Researcher: The target is an HNH endonuclease family protein from Liquorilactobacillus hordei. Its site is mostly helical, and the binder is a nanobody.

Target: RKLIFFVRTAFGLILQSTTLSFSKKPNKDNLLSQYAIKKIGSFFNQQGYYPADASIEHIIPESNTPDITHSMGNLIMLEKKINDECKDLPYANKVALYENSNYAQVDKFLSQYPNFKKTDISKRTNFLAELYYNSILLPMFS

Starting nanobody: QVQLVESGGGLVQAGGSLRLSCAASGSIANADATGWYRQAPGKQRELVAAIYLGGILEYADSVKGRFTLSRDNAKNTVYLQMNSLKPEDTAVYYCNVNKNANYWGQGTQVTVSS

The two are predicted to dock like this:
């Protein structure tokens, strides 16, 4: 009974993950989104290590109104110092800065998305949500 | 320590097929990630295909529909079936396993002639 409840709650989290948003402005989802993105980034860091200096980067600069640029697929865990240098630069200009990252997910992202665009965000959101639920959350409850 | 040995690379004409194998010296079941990367001369190493804990598959857009990743847990071996090969698939292909640490094979050369 408790296991079934946890499974149903975890399934609800995967649905919420596809709608989670993160904004530099105060946002009710910011803590949950930050947690999820940092867990995903740490999953790829071979030690499972949760870096103290990590921050949440908007790959495509976020808009002033809620839109797809706030979705999980546009977010990545990045060193705070590199994130601060990225500001609102277009993706083409961020690539050289991301190359300085020591996070395995950032290296993987660069190779997968040499020209990341807004139209890629939905597909990446769906992948991150599936990964988070199946590869991260479910194993935590077993 | 997990040791990884790739095989199955070679020279093939465009449109052809190859099957890469990666034999692991230990269990690869329950690895966080198992898959293949590739690196062409003068380019960065890129993900080709991976299977993650829980059975989640990921393919590079450039190989989706042409390449198939599979795993044989009894043989501790992961395979990459590569169909409809193109010259841009030419690279050294590396097996990768992320378990308690990140392990890499030494690579196998795939060359696709036009």
């Amino acid at each position: 009974r408790k296991l079934i409840f946890f499974v149903r709650t975890a399934f609800g989290l995967i649905l919420q993950s596809t709608t989670l948003s993160f904004s530099k402005k105060p946002n009710k989802d910011n803590l949950l989104s930050q947690y999820a993105i940092k867990k995903i980034g740490s999953f790829f860091n071979q030690q499972g290590y949760y870096p103290a200096d990590a921050s949440i980067e908007h790959i495509i600069p976020e808009s002033n109104t809620p839109d797809i640029t706030h979705s999980m697929g546009n977010l990545i865990m990045l060193e705070k110092k590199i994130n601060d240098e990225c500001k609102d630069l277009p993706y083409a200009n961020k690539v050289a800065l991301y190359e300085n990252s020591n996070y395995a997910q950032v290296d993987k992202f660069l190779s997968q998305y040499p020209n990341f665009k807004k139209t890629d965000i939905s597909k990446r959101t769906n992948f991150l949500a599936e990964l988070y639920y199946n590869s991260i959350l479910l194993p935590m409850f077993s | 320590q997990v040791q990884l040995v790739e095989s199955g690379g070679g020279l093939v004409q465009a449109g052809g097929s190859l099957r890469l194998s990666c034999a692991a010296s230990g269990s690869i079941a329950n690895a966080d990630a198992t898959g293949w990367y590739r690196q062409a001369p003068g380019k960065q190493r890129e993900l080709v295909a991976a299977i993650y804990l829980g059975g989640i598959l990921e393919y590079a857009d450039s190989v989706k529909g042409r390449f198939t990743l599979s795993r044989d847990n009894a043989k501790n071996t992961v395979y990459l079936q590569m169909n409809s090969l193109k010259p841009e698939d030419t690279a050294v292909y590396y097996c990768n396993v992320n378990k308690n640490a990140n392990y890499w094979g030494q690579g196998t050369q795939v060359t696709v002639s036009s």

Modeller: All structures and outcomes here are computed predictions, not measurements. Numbering runs sequentially along each chain rather than by an antibody scheme. The target site combines hydrophobic Phe43, Phe44, Phe127 and Leu131 with polar residues such as Lys108, Gln112 and Asn134.

Researcher: Each variant changes the baseline, the best nanobody so far. What does Gly54Asp/Ile56Leu/Leu57Pro do in CDR2?

Modeller: Predicted binding is far weaker. Originally, Ile56 rests against target Glu130 and Asn134, while Gly54 and Leu57 graze target Asn134 and Phe127, respectively. The variant cannot be placed reliably, and no single change can be blamed.

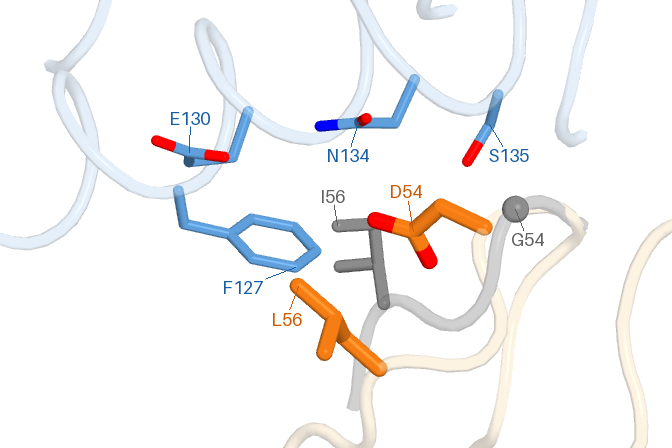
Ile56Leu and Gly54Asp overlaid on the baseline pose near target Glu130 and Asn134, with old side chains gray, new ones orange and target residues blue. In every panel, a dashed line is a polar contact in that particular model; the text follows the consensus of the predictions, so the two can differ.

Researcher: And Gly54Thr alone?

Modeller: It is predicted to be very harmful, leaving the binding mode uncertain. Glycine hardly contacts target Asn134, so its value may lie in its small size or the backbone angles it allows.

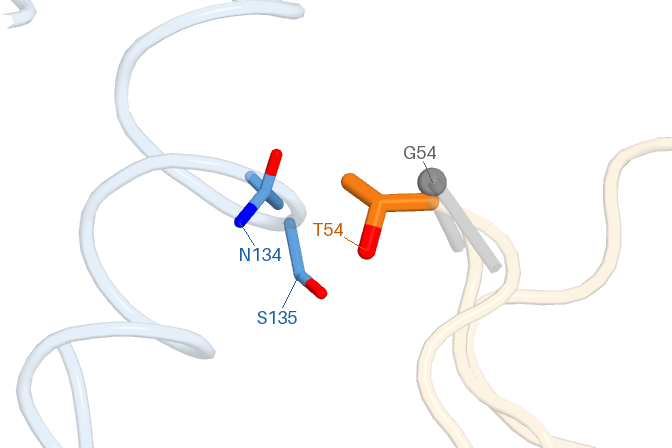
Gly54Thr overlaid on the baseline pose near target Asn134 and Ser135.

Researcher: What about Asp32Ser/Tyr52Arg/Leu53Tyr?

Modeller: This is predicted to destabilize the complex greatly. In the baseline, Asp32 of CDR1 meets target Phe43, and Tyr52 of CDR2 nestles against target Phe43, Phe44, Phe127 and Leu131. Leu53 touches target Pro139 and has a backbone hydrogen bond to target Ser135. Arginine's charge may suit the hydrophobic patch poorly, but there is no dependable structure to check.

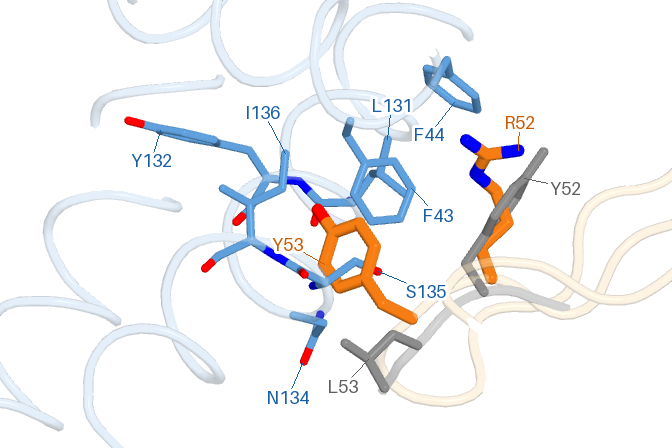
Tyr52Arg and Leu53Tyr overlaid on the baseline pose near target Phe43, Phe44, Leu131 and Ser135.

Researcher: How does Tyr52Ser fare?

Modeller: Predicted binding is much weaker, with no clear placement. Serine keeps a hydroxyl but lacks the ring, so it probably leaves the target's hydrophobic patch uncovered.

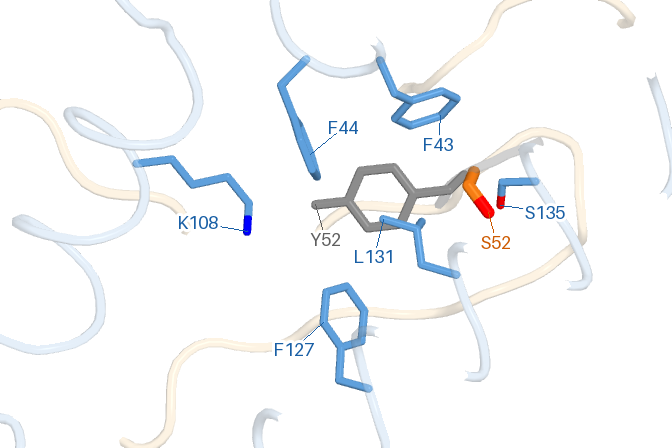
Tyr52Ser overlaid on the baseline pose near target Phe43, Phe44, Phe127 and Leu131.

Researcher: And Ile56His?

Modeller: It is predicted to be very harmful, and its contacts are unresolved. A polar ring may fit against target Glu130 and Asn134 less well than a branched aliphatic side chain.

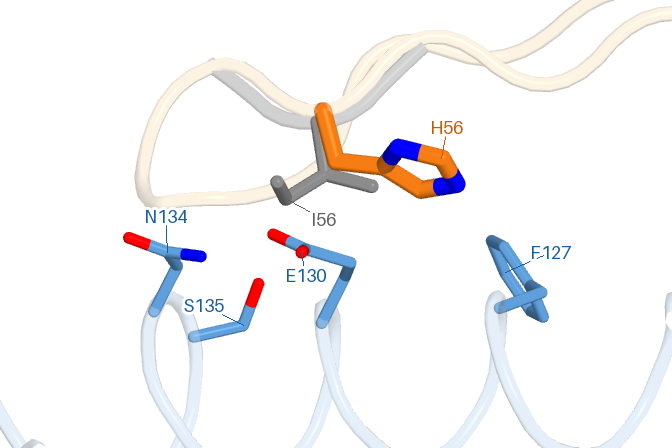
Ile56His overlaid on the baseline pose near target Glu130 and Asn134.

Researcher: What happens with Glu58Leu in CDR2?

Modeller: Predicted binding becomes far weaker. Glu58 forms a salt bridge with target Lys108, hydrogen-bonds to target Gln112 and lies against target Phe127. Leucine can make neither polar interaction, a likely reason the variant finds no convincing fit.

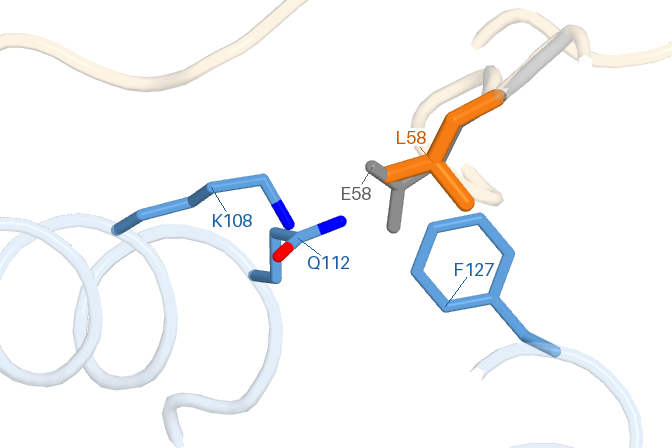
Glu58Leu overlaid on the baseline pose near target Lys108, Gln112 and Phe127.

Researcher: And Tyr52His/Leu57Trp/Asn98Thr?

Modeller: The combination is predicted to destabilize the complex severely, leaving its geometry uncertain. Leu57 only brushes target Phe127, as Asn98 of CDR3 does target Phe43 and Phe44. Losing the well-packed Tyr52 is therefore a plausible cause, though it is not isolated here.

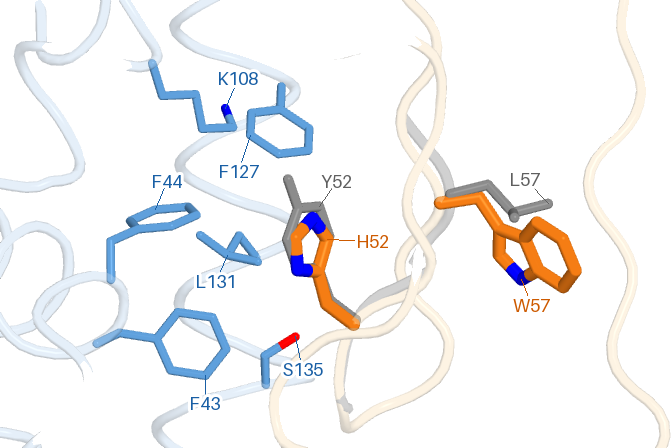
Tyr52His and Leu57Trp overlaid on the baseline pose near target Phe44, Phe127 and Leu131.

Researcher: What does Leu53Asn do?

Modeller: It is predicted to be very harmful. The backbone hydrogen bond to target Ser135 survives, but the contact with target Pro139 goes. Binder Asn98 and Lys99 gain hydrogen bonds to target Gln46, which apparently cannot make up for leucine's nonpolar packing.

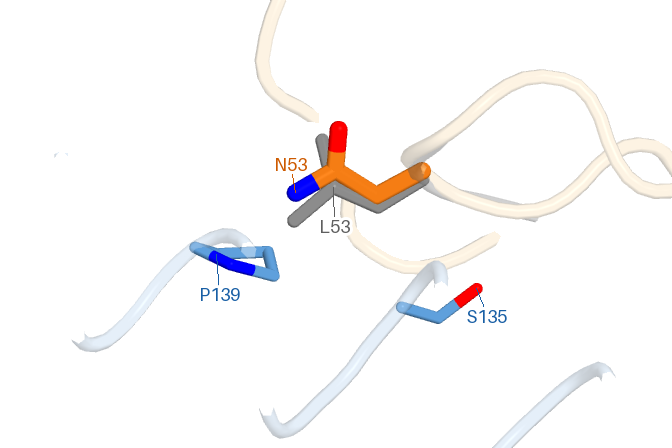
Leu53Asn beside target Ser135 and Pro139.

Researcher: And Ile56Val?

Modeller: Predicted binding is stronger, and this becomes the baseline. Valine keeps the contacts with target Glu130 and Asn134 and adds target Leu131. One carbon smaller but still branched, it may settle more easily against the helix.

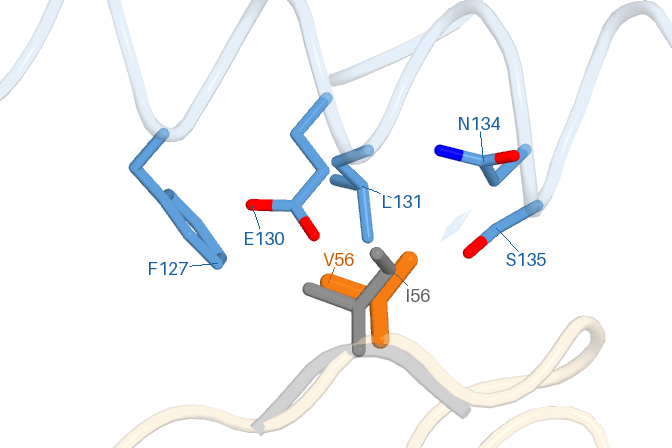
Ile56Val beside target Glu130, Leu131 and Asn134.

Researcher: What about Asn98Leu?

Modeller: It is predicted to be harmless but brings no clear gain, so it is not kept. Asparagine skims target Phe43, Phe44 and Asn45, whereas leucine sits against that Phe44 ring. Losing a backbone hydrogen bond between binder Asn100 and target Gln47 may offset this.

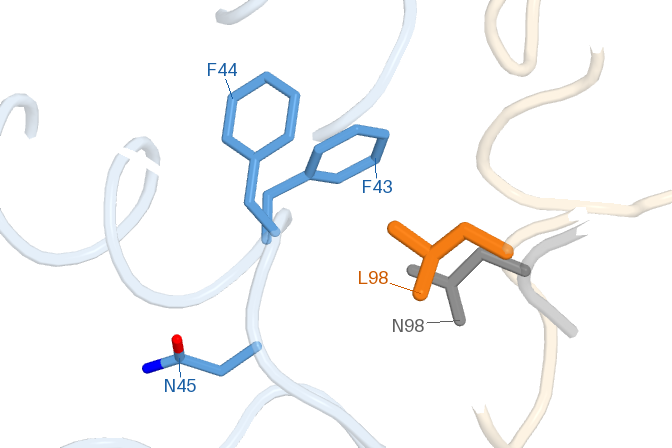
Asn98Leu beside target Phe43, Phe44 and Asn45.

Researcher: And Asp32Val/Asn98Leu/Asn102Asp?

Modeller: Together they are predicted to be helpful, and all join Val56 in the baseline. Val32 keeps the contact with target Phe43 and adds target Gln46, while Leu98 meets target Phe44. In CDR3, Asn102 has no stable partner in the previous baseline, but Asp102 forms a salt bridge with target Lys108, despite the like charge of target Asp107 nearby.

The framework engages too: Tyr37 contacts target Ser111, and Leu47 makes a backbone hydrogen bond to that serine and touches target Gln112. Meanwhile, Tyr52 leaves target Phe43, Glu58 loses its bridge to target Lys108, and Asn100 loses its bond to target Gln47. Since Asn98Leu alone is neutral, the gain seems to need at least one of the other changes.

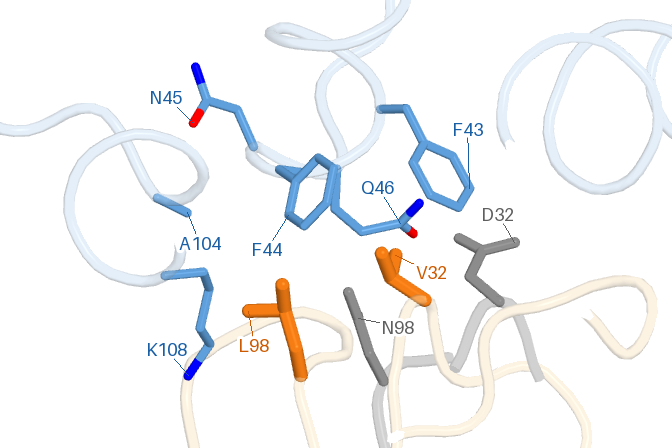
Asn98Leu and Asp32Val beside target Phe43, Phe44 and Gln46.

Researcher: How does Ala101Gly fare in CDR3?

Modeller: Predicted binding is about the same, so the baseline stays. Alanine has no lasting target contact to lose. Glycine just grazes target Gln46, which binder Leu98 now also contacts, without evident benefit.

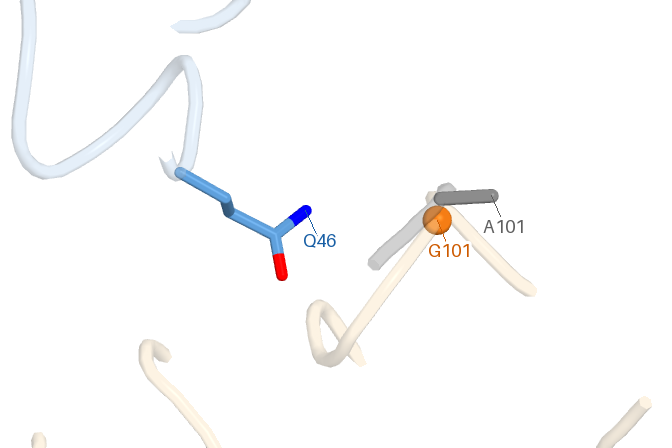
Ala101Gly beside target Gln46.

Researcher: And Leu98Tyr?

Modeller: It is predicted to destabilize the complex greatly. Tyrosine trades packing against target Phe44 for a hydrogen bond to its backbone, and reaches target Ala104 and Lys108. Binder Val56 gains contact with target Phe127, but binder Asn96 loses its hydrogen bond to target Lys108, and binder Asp61 approaches the like-charged target Asp120. The larger ring may shift the interface unfavorably.

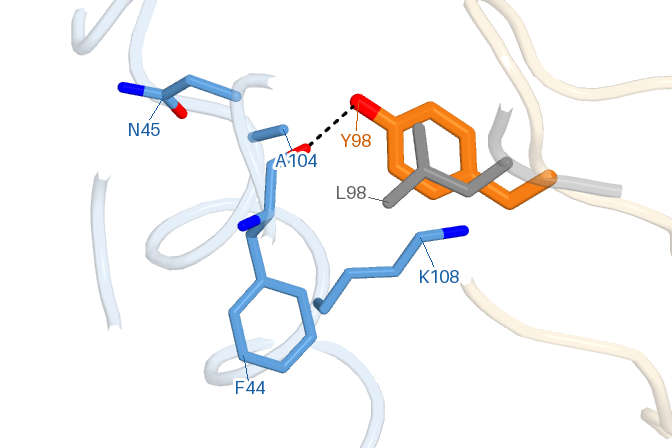
Leu98Tyr beside target Phe44, Ala104 and Lys108.

Researcher: What about Val56Trp/Glu58Met/Asp102Tyr?

Modeller: Predicted binding is far weaker, with no trustworthy arrangement. The changes add bulk beside target Glu130 and Asn134 and remove the carboxylates that engage target Gln112 and Lys108. Any of these could contribute.

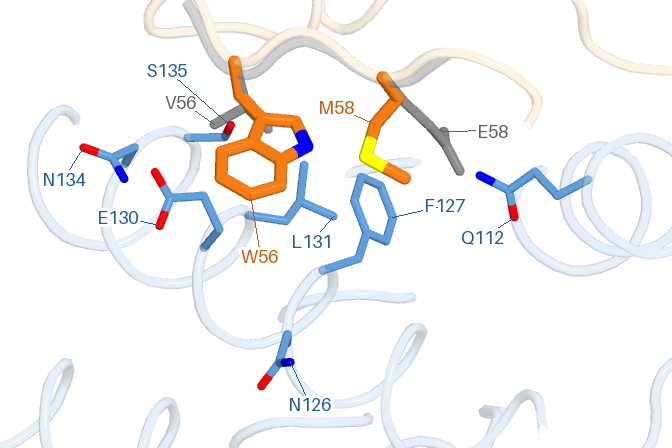
Val56Trp and Glu58Met overlaid on the baseline pose near target Gln112, Phe127, Glu130 and Asn134.

Researcher: And Val32Ile?

Modeller: It is predicted to be harmless, though no improvement, so valine stays. Isoleucine retains target Phe43 but loses target Gln46, suggesting that the latter contact is dispensable.

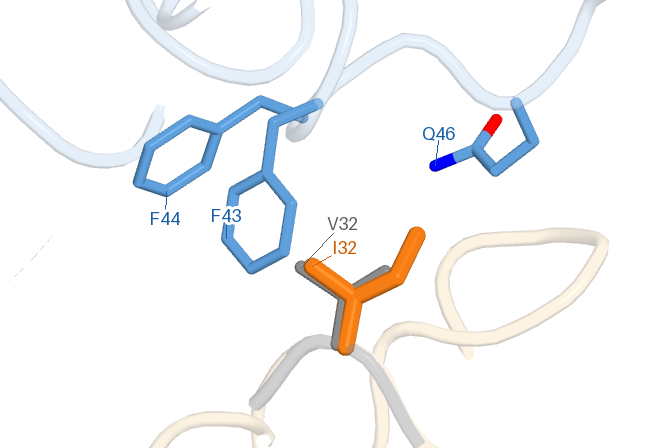
Val32Ile beside target Phe43 and Gln46.

Researcher: What does Tyr52Gln/Leu53Ser/Leu98Asp do?

Modeller: It is predicted to be very harmful, and the nanobody's position becomes unclear. The baseline residues together cover target Phe43, Phe44, Phe127 and Leu131. Polar or charged replacements probably match that oily surface poorly.

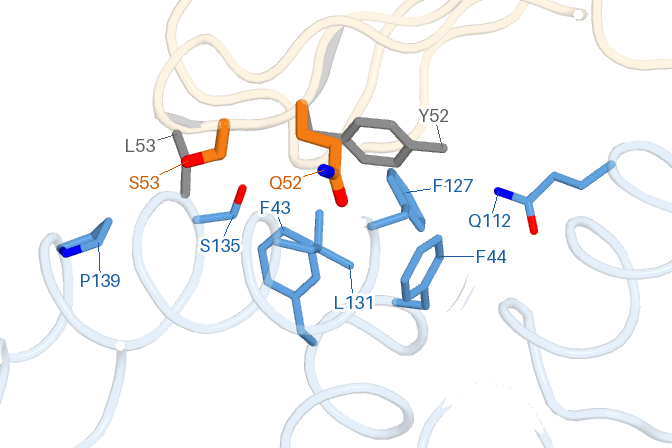
Tyr52Gln and Leu53Ser overlaid on the baseline pose near target Phe43, Phe44, Phe127 and Leu131.

Researcher: And Tyr52Phe/Glu58Lys/Leu98Phe?

Modeller: Predicted binding is much weaker. Tyr52 and Glu58 both hydrogen-bond to target Gln112 in the baseline. The variant removes the hydroxyl of one, reverses the charge of the other and adds bulk beside target Phe44. No reliable complex emerges, and these effects cannot be separated.

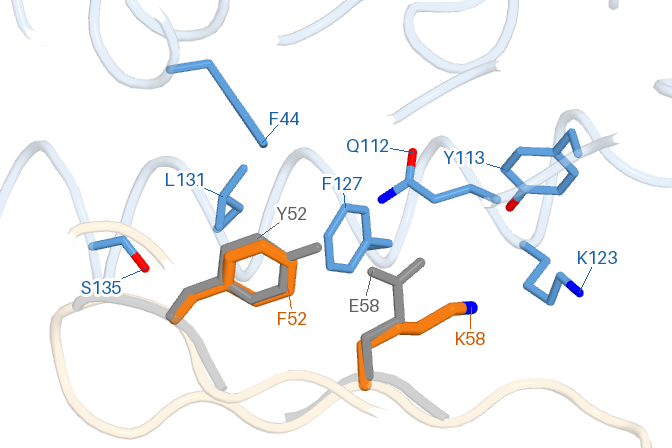
Tyr52Phe and Glu58Lys overlaid on the baseline pose near target Phe44, Gln112 and Phe127.

Researcher: Which design is best overall?

Modeller: The one carrying Asp32Val/Ile56Val/Asn98Leu/Asn102Asp, whose predicted binding is far stronger than the starting nanobody's.

Its sequence is: QVQLVESGGGLVQAGGSLRLSCAASGSIANAVATGWYRQAPGKQRELVAAIYLGGVLEYADSVKGRFTLSRDNAKNTVYLQMNSLKPEDTAVYYCNVLKNADYWGQGTQVTVSS

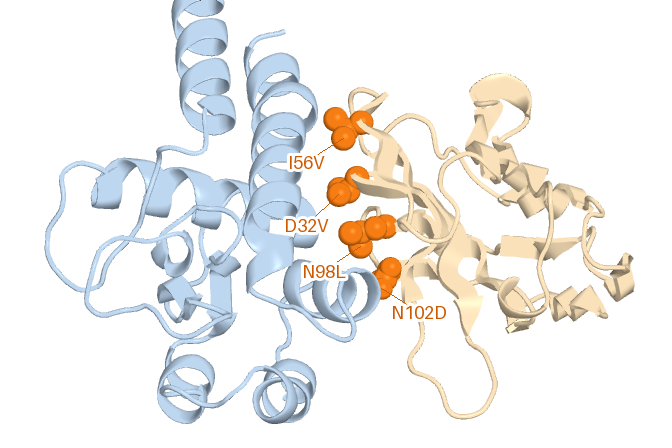
The final complex, with the target pale blue, the binder pale orange and side chains that differ from the start as orange spheres.

Researcher: What does this target want from a binder?

Modeller: The predictions favor covering its hydrophobic patch, with binder Tyr52 against target Phe44, Phe127 and Leu131, and binder Leu53 against target Phe43. Nearby in CDR2, they favor glycine at 54, compact valine at 56 and glutamate at 58, facing target Gln112.

As a group, they also favor valine or isoleucine at 32 against target Phe43, leucine at 98 against target Phe44, and aspartate at 102 paired with target Lys108. The framework adds Tyr37 and Leu47 at target Ser111, and a salt bridge from Asp61 to target Lys123.

They argue against small polar residues at binder positions 52 and 53, threonine at 54, bulky rings at 56 or 98, and removing the acid at 58. Extra hydrogen bonds do not appear to compensate for lost nonpolar packing.